The target is phosphopyruvate hydratase, also called enolase.

Target sequence: MRLPVPCFNVINGGKHAGNVLPFQEFMIAPVKATSFTEALRMGAEVYAALKTIIKTKYGQDAVNVGDEGGFAPPIKHIDEPLPILMQAIEKAGHKDRFAICMDCAASEAYDADKKMYNMTFKNPEPTYVTGAQLQETYVKWASEYPIVSIEDPFNEDNFDEFTALTKALDGKAQIVGDDLTVTNVERVRVAIDQKCCNSLLLKINQIGSIT

Starting minibinder sequence: RRRRRIRVRLRKLDDGRFELTLAGRVFIVDPDINADEKYRELLEVARELFPDSRLAITFDWFD

The two are predicted to dock like this:
Amino acid sequence: MRLPVPCFNVINGGKHAGNVLPFQEFMIAPVKATSFTEALRMGAEVYAALKTIIKTKYGQDAVNVGDEGGFAPPIKHIDEPLPILMQAIEKAGHKDRFAICMDCAASEAYDADKKMYNMTFKNPEPTYVTGAQLQETYVKWASEYPIVSIEDPFNEDNFDEFTALTKALDGKAQIVGDDLTVTNVERVRVAIDQKCCNSLLLKINQIGSIT
Amino acid sequence: RRRRRIRVRLRKLDDGRFELTLAGRVFIVDPDINADEKYRELLEVARELFPDSRLAITFDWFD
């Protein structure tokens, strides 16, 4: 039986992290590994490099691990995590051997009255963007970084935004609707009919599941 | 099939082994000896918990 490529959750934000980063998880996946032994070693090497980079950039207190694991550095902008992950991957000697997975948990940032996302929802001063502006960001990131999965990129009720992003990416990354479809047959049917999501797990298994 | 995020706690021990925890079950992984076998055992437990789901295994790194 093939073994799935593990994802390592290494940078956290969102509702439960102690920083202001609105997106919940940034993960790395050692897609070139041929065994779990190799995947674990590659992950440990990148994790150590990442710890050093975060410590240098944000200070010693920034490398404390939160209650849900991973680092929660005082990142202020959603543009910061991806360059930091790429730097860690390259520093560890694994350039081009990792993919990136994200869980945005964007429902937590959504303001239904404004129909916009507050990218600083953990601060008193709001910063609103539209779903279209978020789509531009995700498309840009998918072109610049080895992103293979984006989970919950929009509010769980905004099916049209999921559909538009899925179409715009054209298979470049998987769009996962976890909150969108949580344990509700009707929501699953709407997601299928509108083509709001596609599955990441099959791609990761095909890319790195050998031994 | 429904996608299920399976959270596994990952901690590196002082002696270089790894402690993986899934739903209270602990797997001690020696990266030189039994990592692939232990990962298979962990995946079997995950399939017992969610038998009809596609599994997305995410390791939460604690050190």

All structures and outcomes here are computed rather than measured, and real binding may differ.

## Variant 1

Q: Binder Phe18 rests on target Leu40, binder Ala35 on target Phe36 and Thr37, and binder Arg54 on target Leu201. How does changing phenylalanine 18 to threonine, alanine 35 to arginine and arginine 54 to valine affect affinity?

A: It is predicted to lower it sharply, so the starting design remains the parent, on which further variants are built. Binder Thr18 and Val54 keep their partners, but Arg35 only grazes its own, and Ile57 loses a backbone hydrogen bond to target Cys7. Arginine may be too bulky for the alanine's place, though any of the replacements could be responsible.

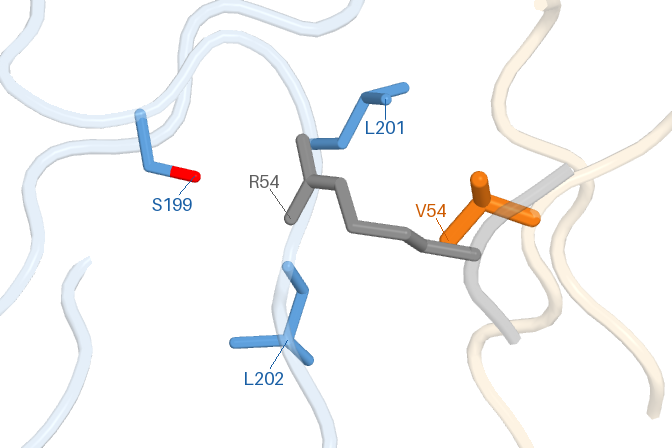
Binder arginine 54 to valine near target Leu201 and Leu202, with the old side chain gray, the new one orange and target residues blue. Only one of the repeated predictions is pictured each time, with dashes for its possible hydrogen bonds; only those that persist from model to model count as bonds in the text.

## Variant 2

Q: Binder Val29 grazes target Leu40, binder Tyr39 touches target Leu3, Pro4 and Phe36, and binder Trp61 lies against target Phe8, Gly43, Ala44 and Tyr47. Up, down or flat: binding after valine 29 to alanine, tyrosine 39 to leucine and tryptophan 61 to phenylalanine?

A: Far down, by prediction. Binder Phe61 keeps the tryptophan's partners, but Ala29 loses contact and Leu39 cannot make the tyrosine's hydrogen bond to target Pro4. All three side chains shrink, so looser packing may also contribute.

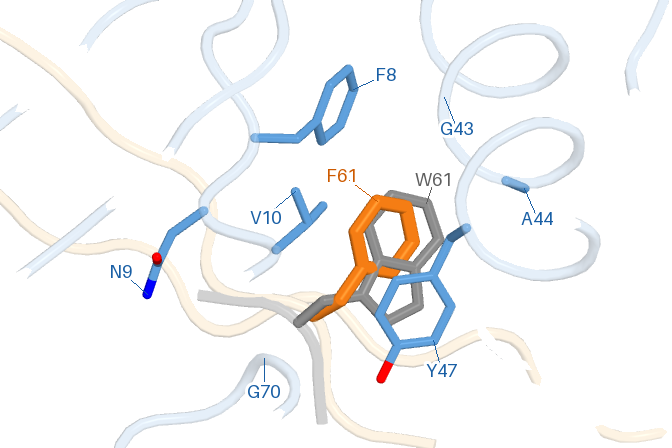
Binder tryptophan 61 to phenylalanine, with target Phe8, Gly43, Ala44 and Tyr47.

## Variant 3

Q: Binder Arg7 forms a salt bridge with target Glu25. Is binding gained or reduced with arginine 7 to leucine?

A: Predicted binding is reduced. The leucine finds no lasting partner. The lost positive charge probably matters, perhaps especially because target Glu25 also lies near the binder's negatively charged Asp60.

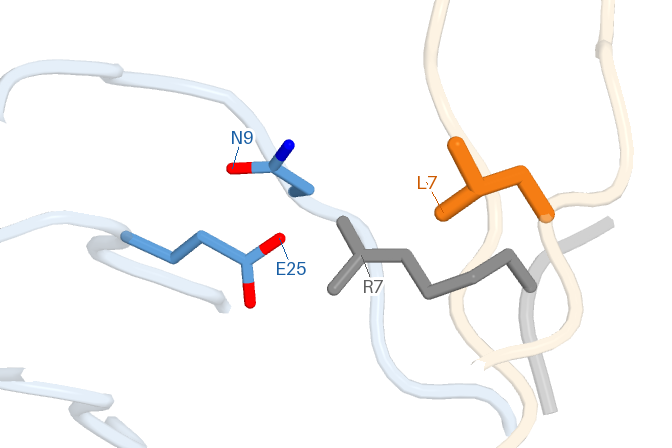
Binder arginine 7 to leucine, with target Asn9 and Glu25.

## Variant 4

Q: Binder Pro31 brushes target Thr37, binder Ala35 meets target Phe36 and Thr37, and binder Thr58 touches target Met27. With proline 31 to leucine, alanine 35 to tryptophan and threonine 58 to leucine, does the binder become less sticky?

A: Yes, it is expected to be much less sticky. It cannot be placed reliably on the target, so no contacts explain the result. Crowding at binder position 35 is again plausible, but is not tested alone.

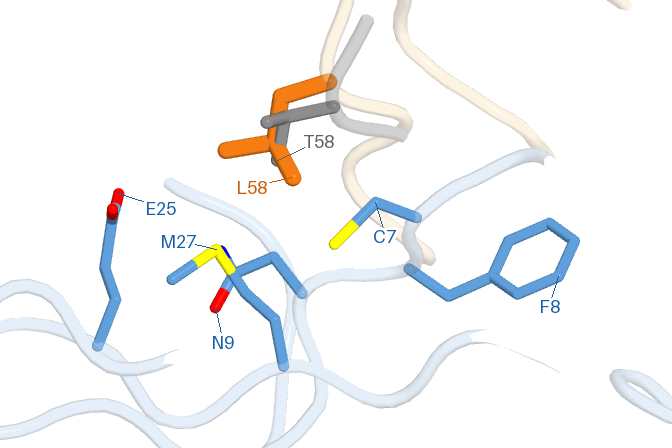
Binder threonine 58 to leucine, with target Cys7, Glu25 and Met27.

## Variant 5

Q: Binder Trp61 spans from Phe8 on a target strand to Gly43, Ala44 and Tyr47 on a target helix. How does tryptophan 61 to leucine change affinity?

A: Modelled affinity falls steeply. Leucine still reaches target Phe8 and Tyr47, but loses Gly43, Ala44 and a backbone hydrogen bond with Gly70. The binder's bond to target Cys7 also goes. This site appears to need a broad ring to fill it.

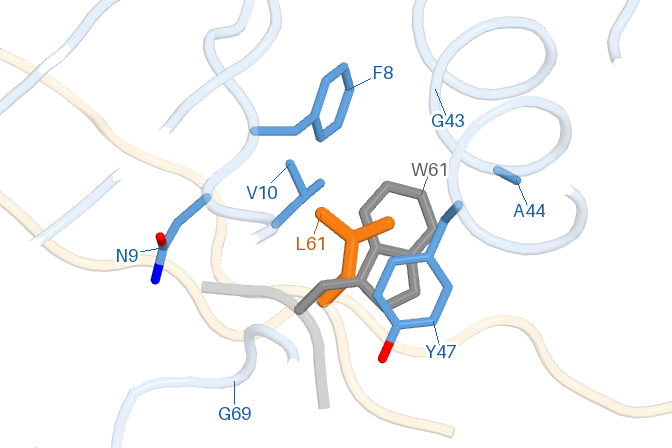
Binder tryptophan 61 to leucine, with target Phe8, Gly43, Ala44 and Tyr47.

## Variant 6

Q: Tyr39, on the binder's helix, lies against target Leu3, Pro4 and Phe36 and hydrogen bonds to the Pro4 backbone. Does binding go up, go down or stay flat after tyrosine 39 to methionine?

A: Down, in the prediction. Methionine keeps target Leu3 and Phe36 but loses Pro4, and the backbone bond between binder Ile57 and target Cys7 disappears. A greasy side chain seems insufficient without tyrosine's ring and hydroxyl.

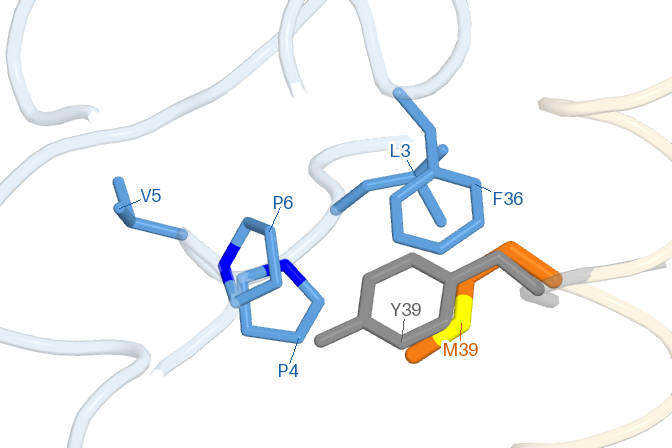
Binder tyrosine 39 to methionine, with target Leu3, Pro4 and Phe36.

## Variant 7

Q: One helical turn along, binder Leu43 touches target Leu3 and Pro4. Is binding gained or reduced with leucine 43 to valine?

A: A gain is predicted, and this variant becomes the parent. Valine keeps both partners, while binder Arg47 now hydrogen bonds to the backbone of target Arg2 and binder Ile57 meets target Pro4. The shorter side chain may let the target's N-terminal loop settle closer.

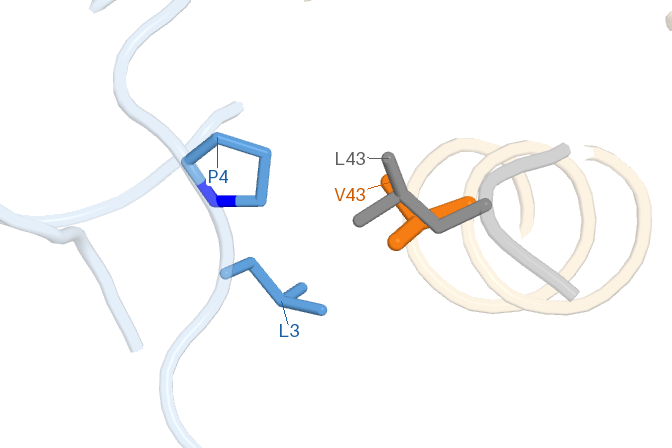
Binder leucine 43 to valine, with target Leu3 and Pro4.

## Variant 8

Q: Binder Phe62 lies along a target loop, touching Val65, Asp67, Glu68 and Gly69. With phenylalanine 62 to valine, does the binder become less sticky?

A: No, it is modelled as about equally sticky, and the parent stays. Valine only skims the loop, which suggests that the ring's contacts with this largely polar stretch add little.

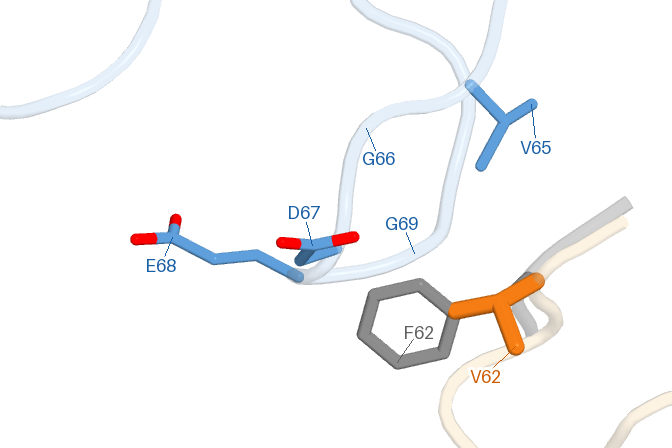
Binder phenylalanine 62 to valine, with target Val65 through Gly69.

## Variant 9

Q: Binder Tyr39 hydrogen bonds to target Pro4, binder Ala56 has no regular partner, and binder Trp61 spans target Phe8 and the nearby helix. How do tyrosine 39 to leucine, alanine 56 to serine and tryptophan 61 to leucine change affinity?

A: They lower predicted affinity greatly. No dependable bound arrangement emerges to inspect, but the result fits the losses from replacing either aromatic residue alone.

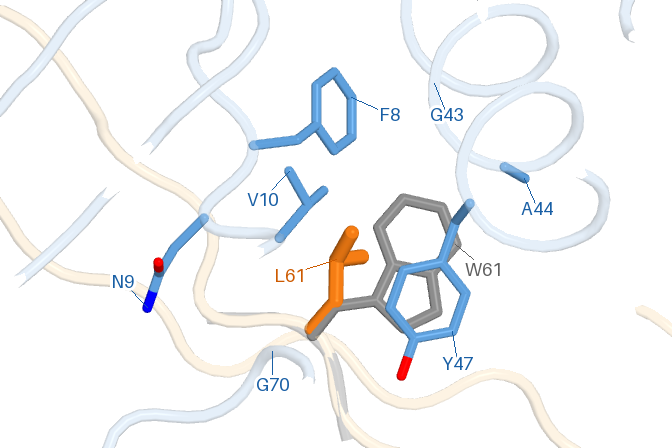
Binder tryptophan 61 to leucine, with target Phe8, Tyr47 and Gly70.

## Variant 10

Q: Binder Arg3 makes a salt bridge with target Glu151 and touches target Val176 and Leu202. Binder Leu20 meets target Phe36, and binder Arg40 meets target Leu3. Up, down or flat: binding after arginine 3 to leucine, leucine 20 to phenylalanine and arginine 40 to alanine?

A: Computed binding goes up, and all three replacements join Val43 in the new parent. Binder Phe20 reaches target Leu40 as well as Phe36. Binder Leu3 keeps only target Leu202, binder Ala40 just brushes target Leu3, and binder Asp63 picks up a salt bridge with target Lys51. Fuller coverage of the hydrophobic helix face by the new ring is a plausible cause, but the replacements cannot be credited separately.

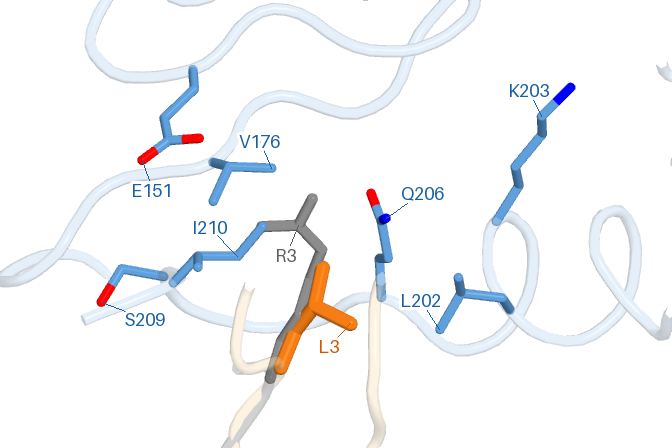
Binder arginine 3 to leucine, with target Glu151, Val176 and Leu202.

## Variant 11

Q: Binder Ala40 has only faint contact with target Leu3. Is binding gained or reduced with alanine 40 to glycine?

A: Neither; predicted binding is about the same, and the parent is kept. The contact stays faint, so the alanine's methyl group probably contributes little.

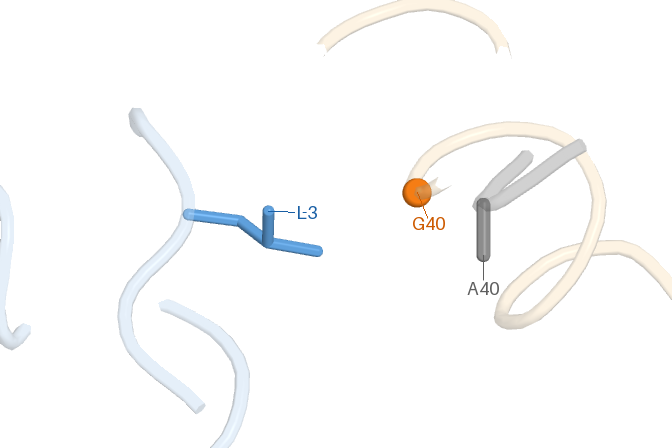
Binder alanine 40 to glycine, with target Leu3.

## Variant 12

Q: Binder Phe59 nestles against target Pro6, Phe8 and Phe36, while its backbone pairs with target Cys7 and Asn9. Does phenylalanine 59 to glutamine make the binder less sticky?

A: Yes, far less sticky in the prediction. Glutamine preserves the pairing and even adds a hydrogen bond to the target Cys7 backbone, but loses target Phe36. A polar amide is probably a poor substitute for a ring among these nonpolar residues.

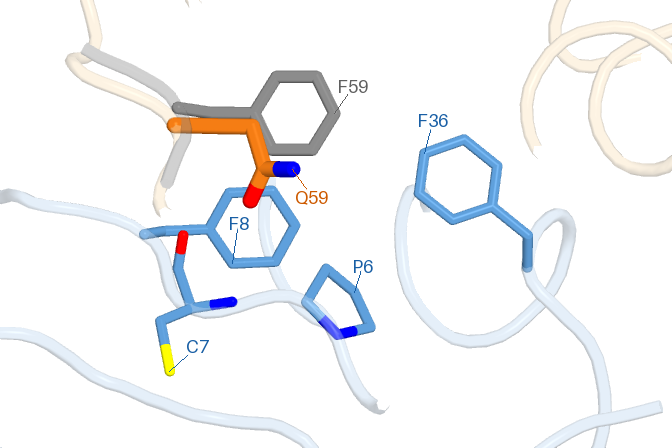
Binder phenylalanine 59 to glutamine, with target Pro6, Cys7, Phe8 and Phe36.

## Variant 13

Q: Binder Ala40 scarcely reaches target Leu3. How does alanine 40 to isoleucine change affinity?

A: Expected affinity is essentially unchanged, and alanine stays. Isoleucine makes fuller contact with target Leu3, but extra packing at this spot seems to be worth little.

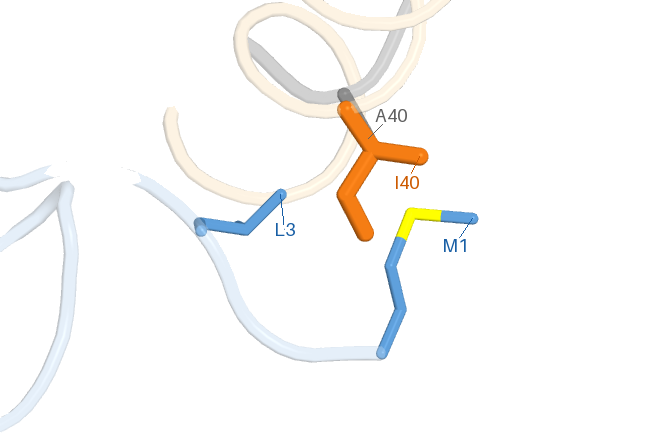
Binder alanine 40 to isoleucine, with target Met1 and Leu3.

## Variant 14

Q: Arg4, on the binder's first strand, has no lasting contact with the target. Up, down or flat: binding after arginine 4 to lysine?

A: Flat, as modelled, so the parent stands. Lysine keeps the charge and likewise finds no partner. The salt bridge from binder Asp63 to target Lys51 drops out, hinting that it is dispensable.

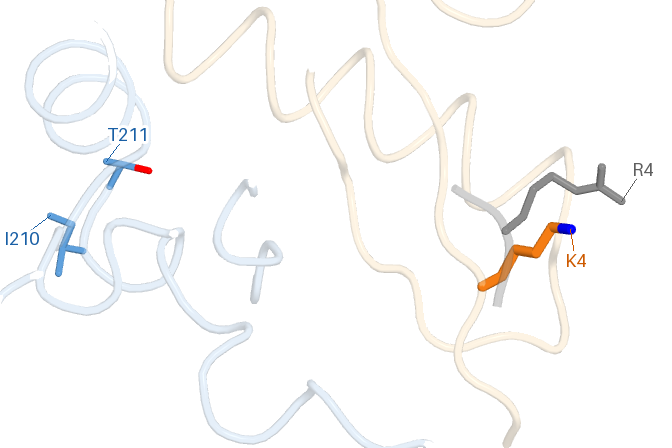
Binder arginine 4 to lysine, with target Ile210 and Thr211.

## Variant 15

Q: The ring of binder Phe59 sits among target Pro6, Phe8 and Phe36. Is binding gained or reduced with phenylalanine 59 to arginine?

A: Predicted binding is greatly reduced. The binder docks differently, and the arginine has no stable hold on the target. Burying a charge in this hydrophobic patch is probably too costly.

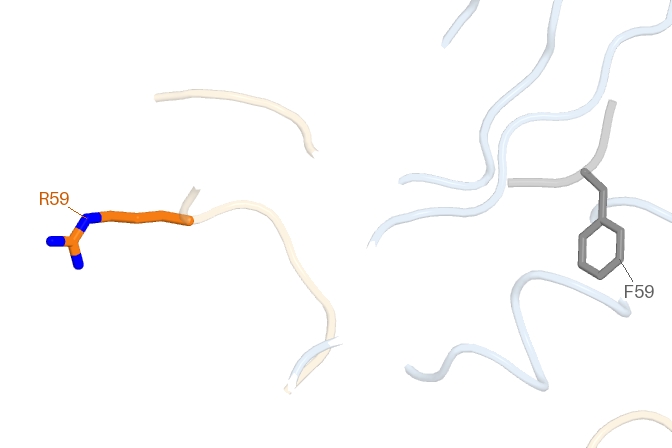
Binder phenylalanine 59 to arginine, with the old binder laid onto the new pose and no target residue near enough to draw.

## Variant 16

Q: Binder Phe59 meets target Pro6, Phe8 and Phe36 through its side chain. With phenylalanine 59 to serine, does the binder become less sticky?

A: Yes, a large loss is predicted. Backbone pairing with target Cys7 and Asn9 survives, but serine rests only against target Phe8. Together with glutamine and arginine, this suggests that the position needs nonpolar bulk.

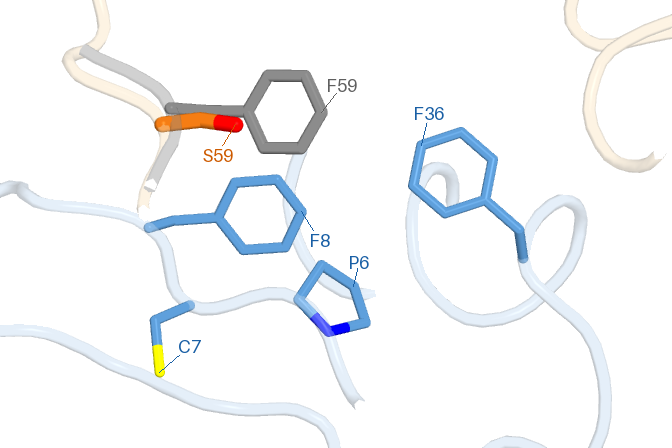
Binder phenylalanine 59 to serine, with target Pro6, Phe8 and Phe36.

## Variant 17

Q: Binder Ala40 grazes target Leu3, binder Arg54 grazes target Leu202 and Asn205, and binder Phe62 lines the target loop around Asp67. How do alanine 40 to glutamate, arginine 54 to tyrosine and phenylalanine 62 to tyrosine change affinity?

A: They leave computed affinity about level, and none is carried forward. Binder Glu40 and Tyr54 settle against target Leu3 and Leu202 respectively, and binder Tyr62 hydrogen bonds to the backbone of target Asp67 and Gly69. These bonds may merely replace bonds to water, or the replacements may offset each other.

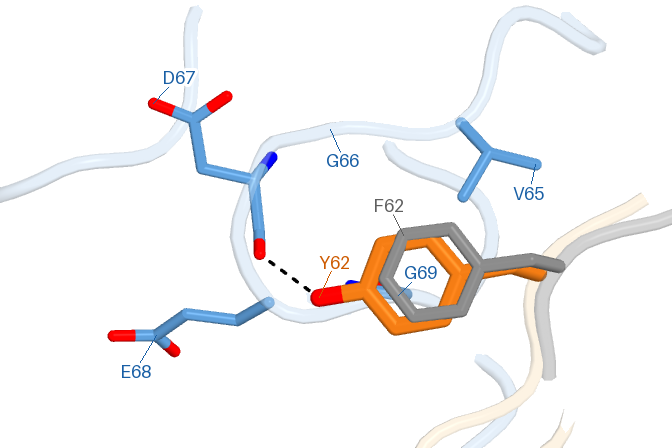
Binder phenylalanine 62 to tyrosine, with target Val65 through Gly69.

## What this target wants

The best design is variant 10, predicted to bind far better than the start. It carries arginine 3 to leucine, leucine 20 to phenylalanine, arginine 40 to alanine and leucine 43 to valine.

Final sequence: RRLRRIRVRLRKLDDGRFEFTLAGRVFIVDPDINADEKYAELVEVARELFPDSRLAITFDWFD

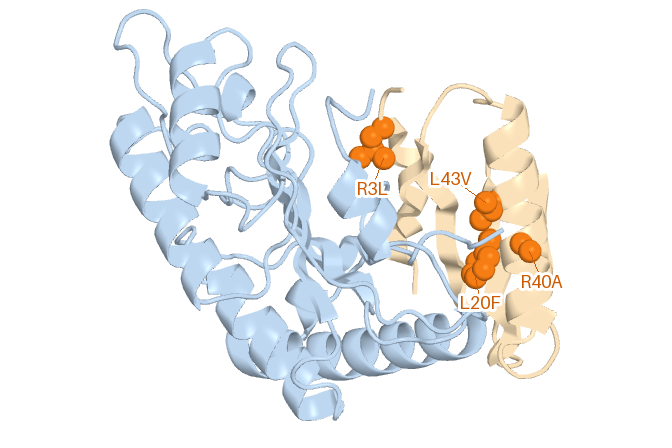
The final complex, with the target pale blue, the binder pale orange and the side chains that differ from the start as orange spheres.

The predictions favor a binder strand that pairs with the target backbone at Cys7 and Asn9 and carries large aromatic side chains: phenylalanine at 59 against target Pro6, Phe8 and Phe36, and tryptophan at 61 between target Phe8 and the neighboring helix. They also favor binder Tyr39 for its reach to the target Pro4 backbone, Arg7 opposite target Glu25, and the compact Val43 beside the target's N-terminal loop. Binder Phe20, against target Phe36 and Leu40, is supported only as a set with binder Leu3 and Ala40.

Binder positions 40 and 62 tolerate varied side chains, and added contacts there bring no predicted gain. The changes to avoid in the binder are polar or charged residues at 59, aliphatic substitutes at 39 or 61, loss of the positive charge at 7 and, less certainly, bulky residues at 35.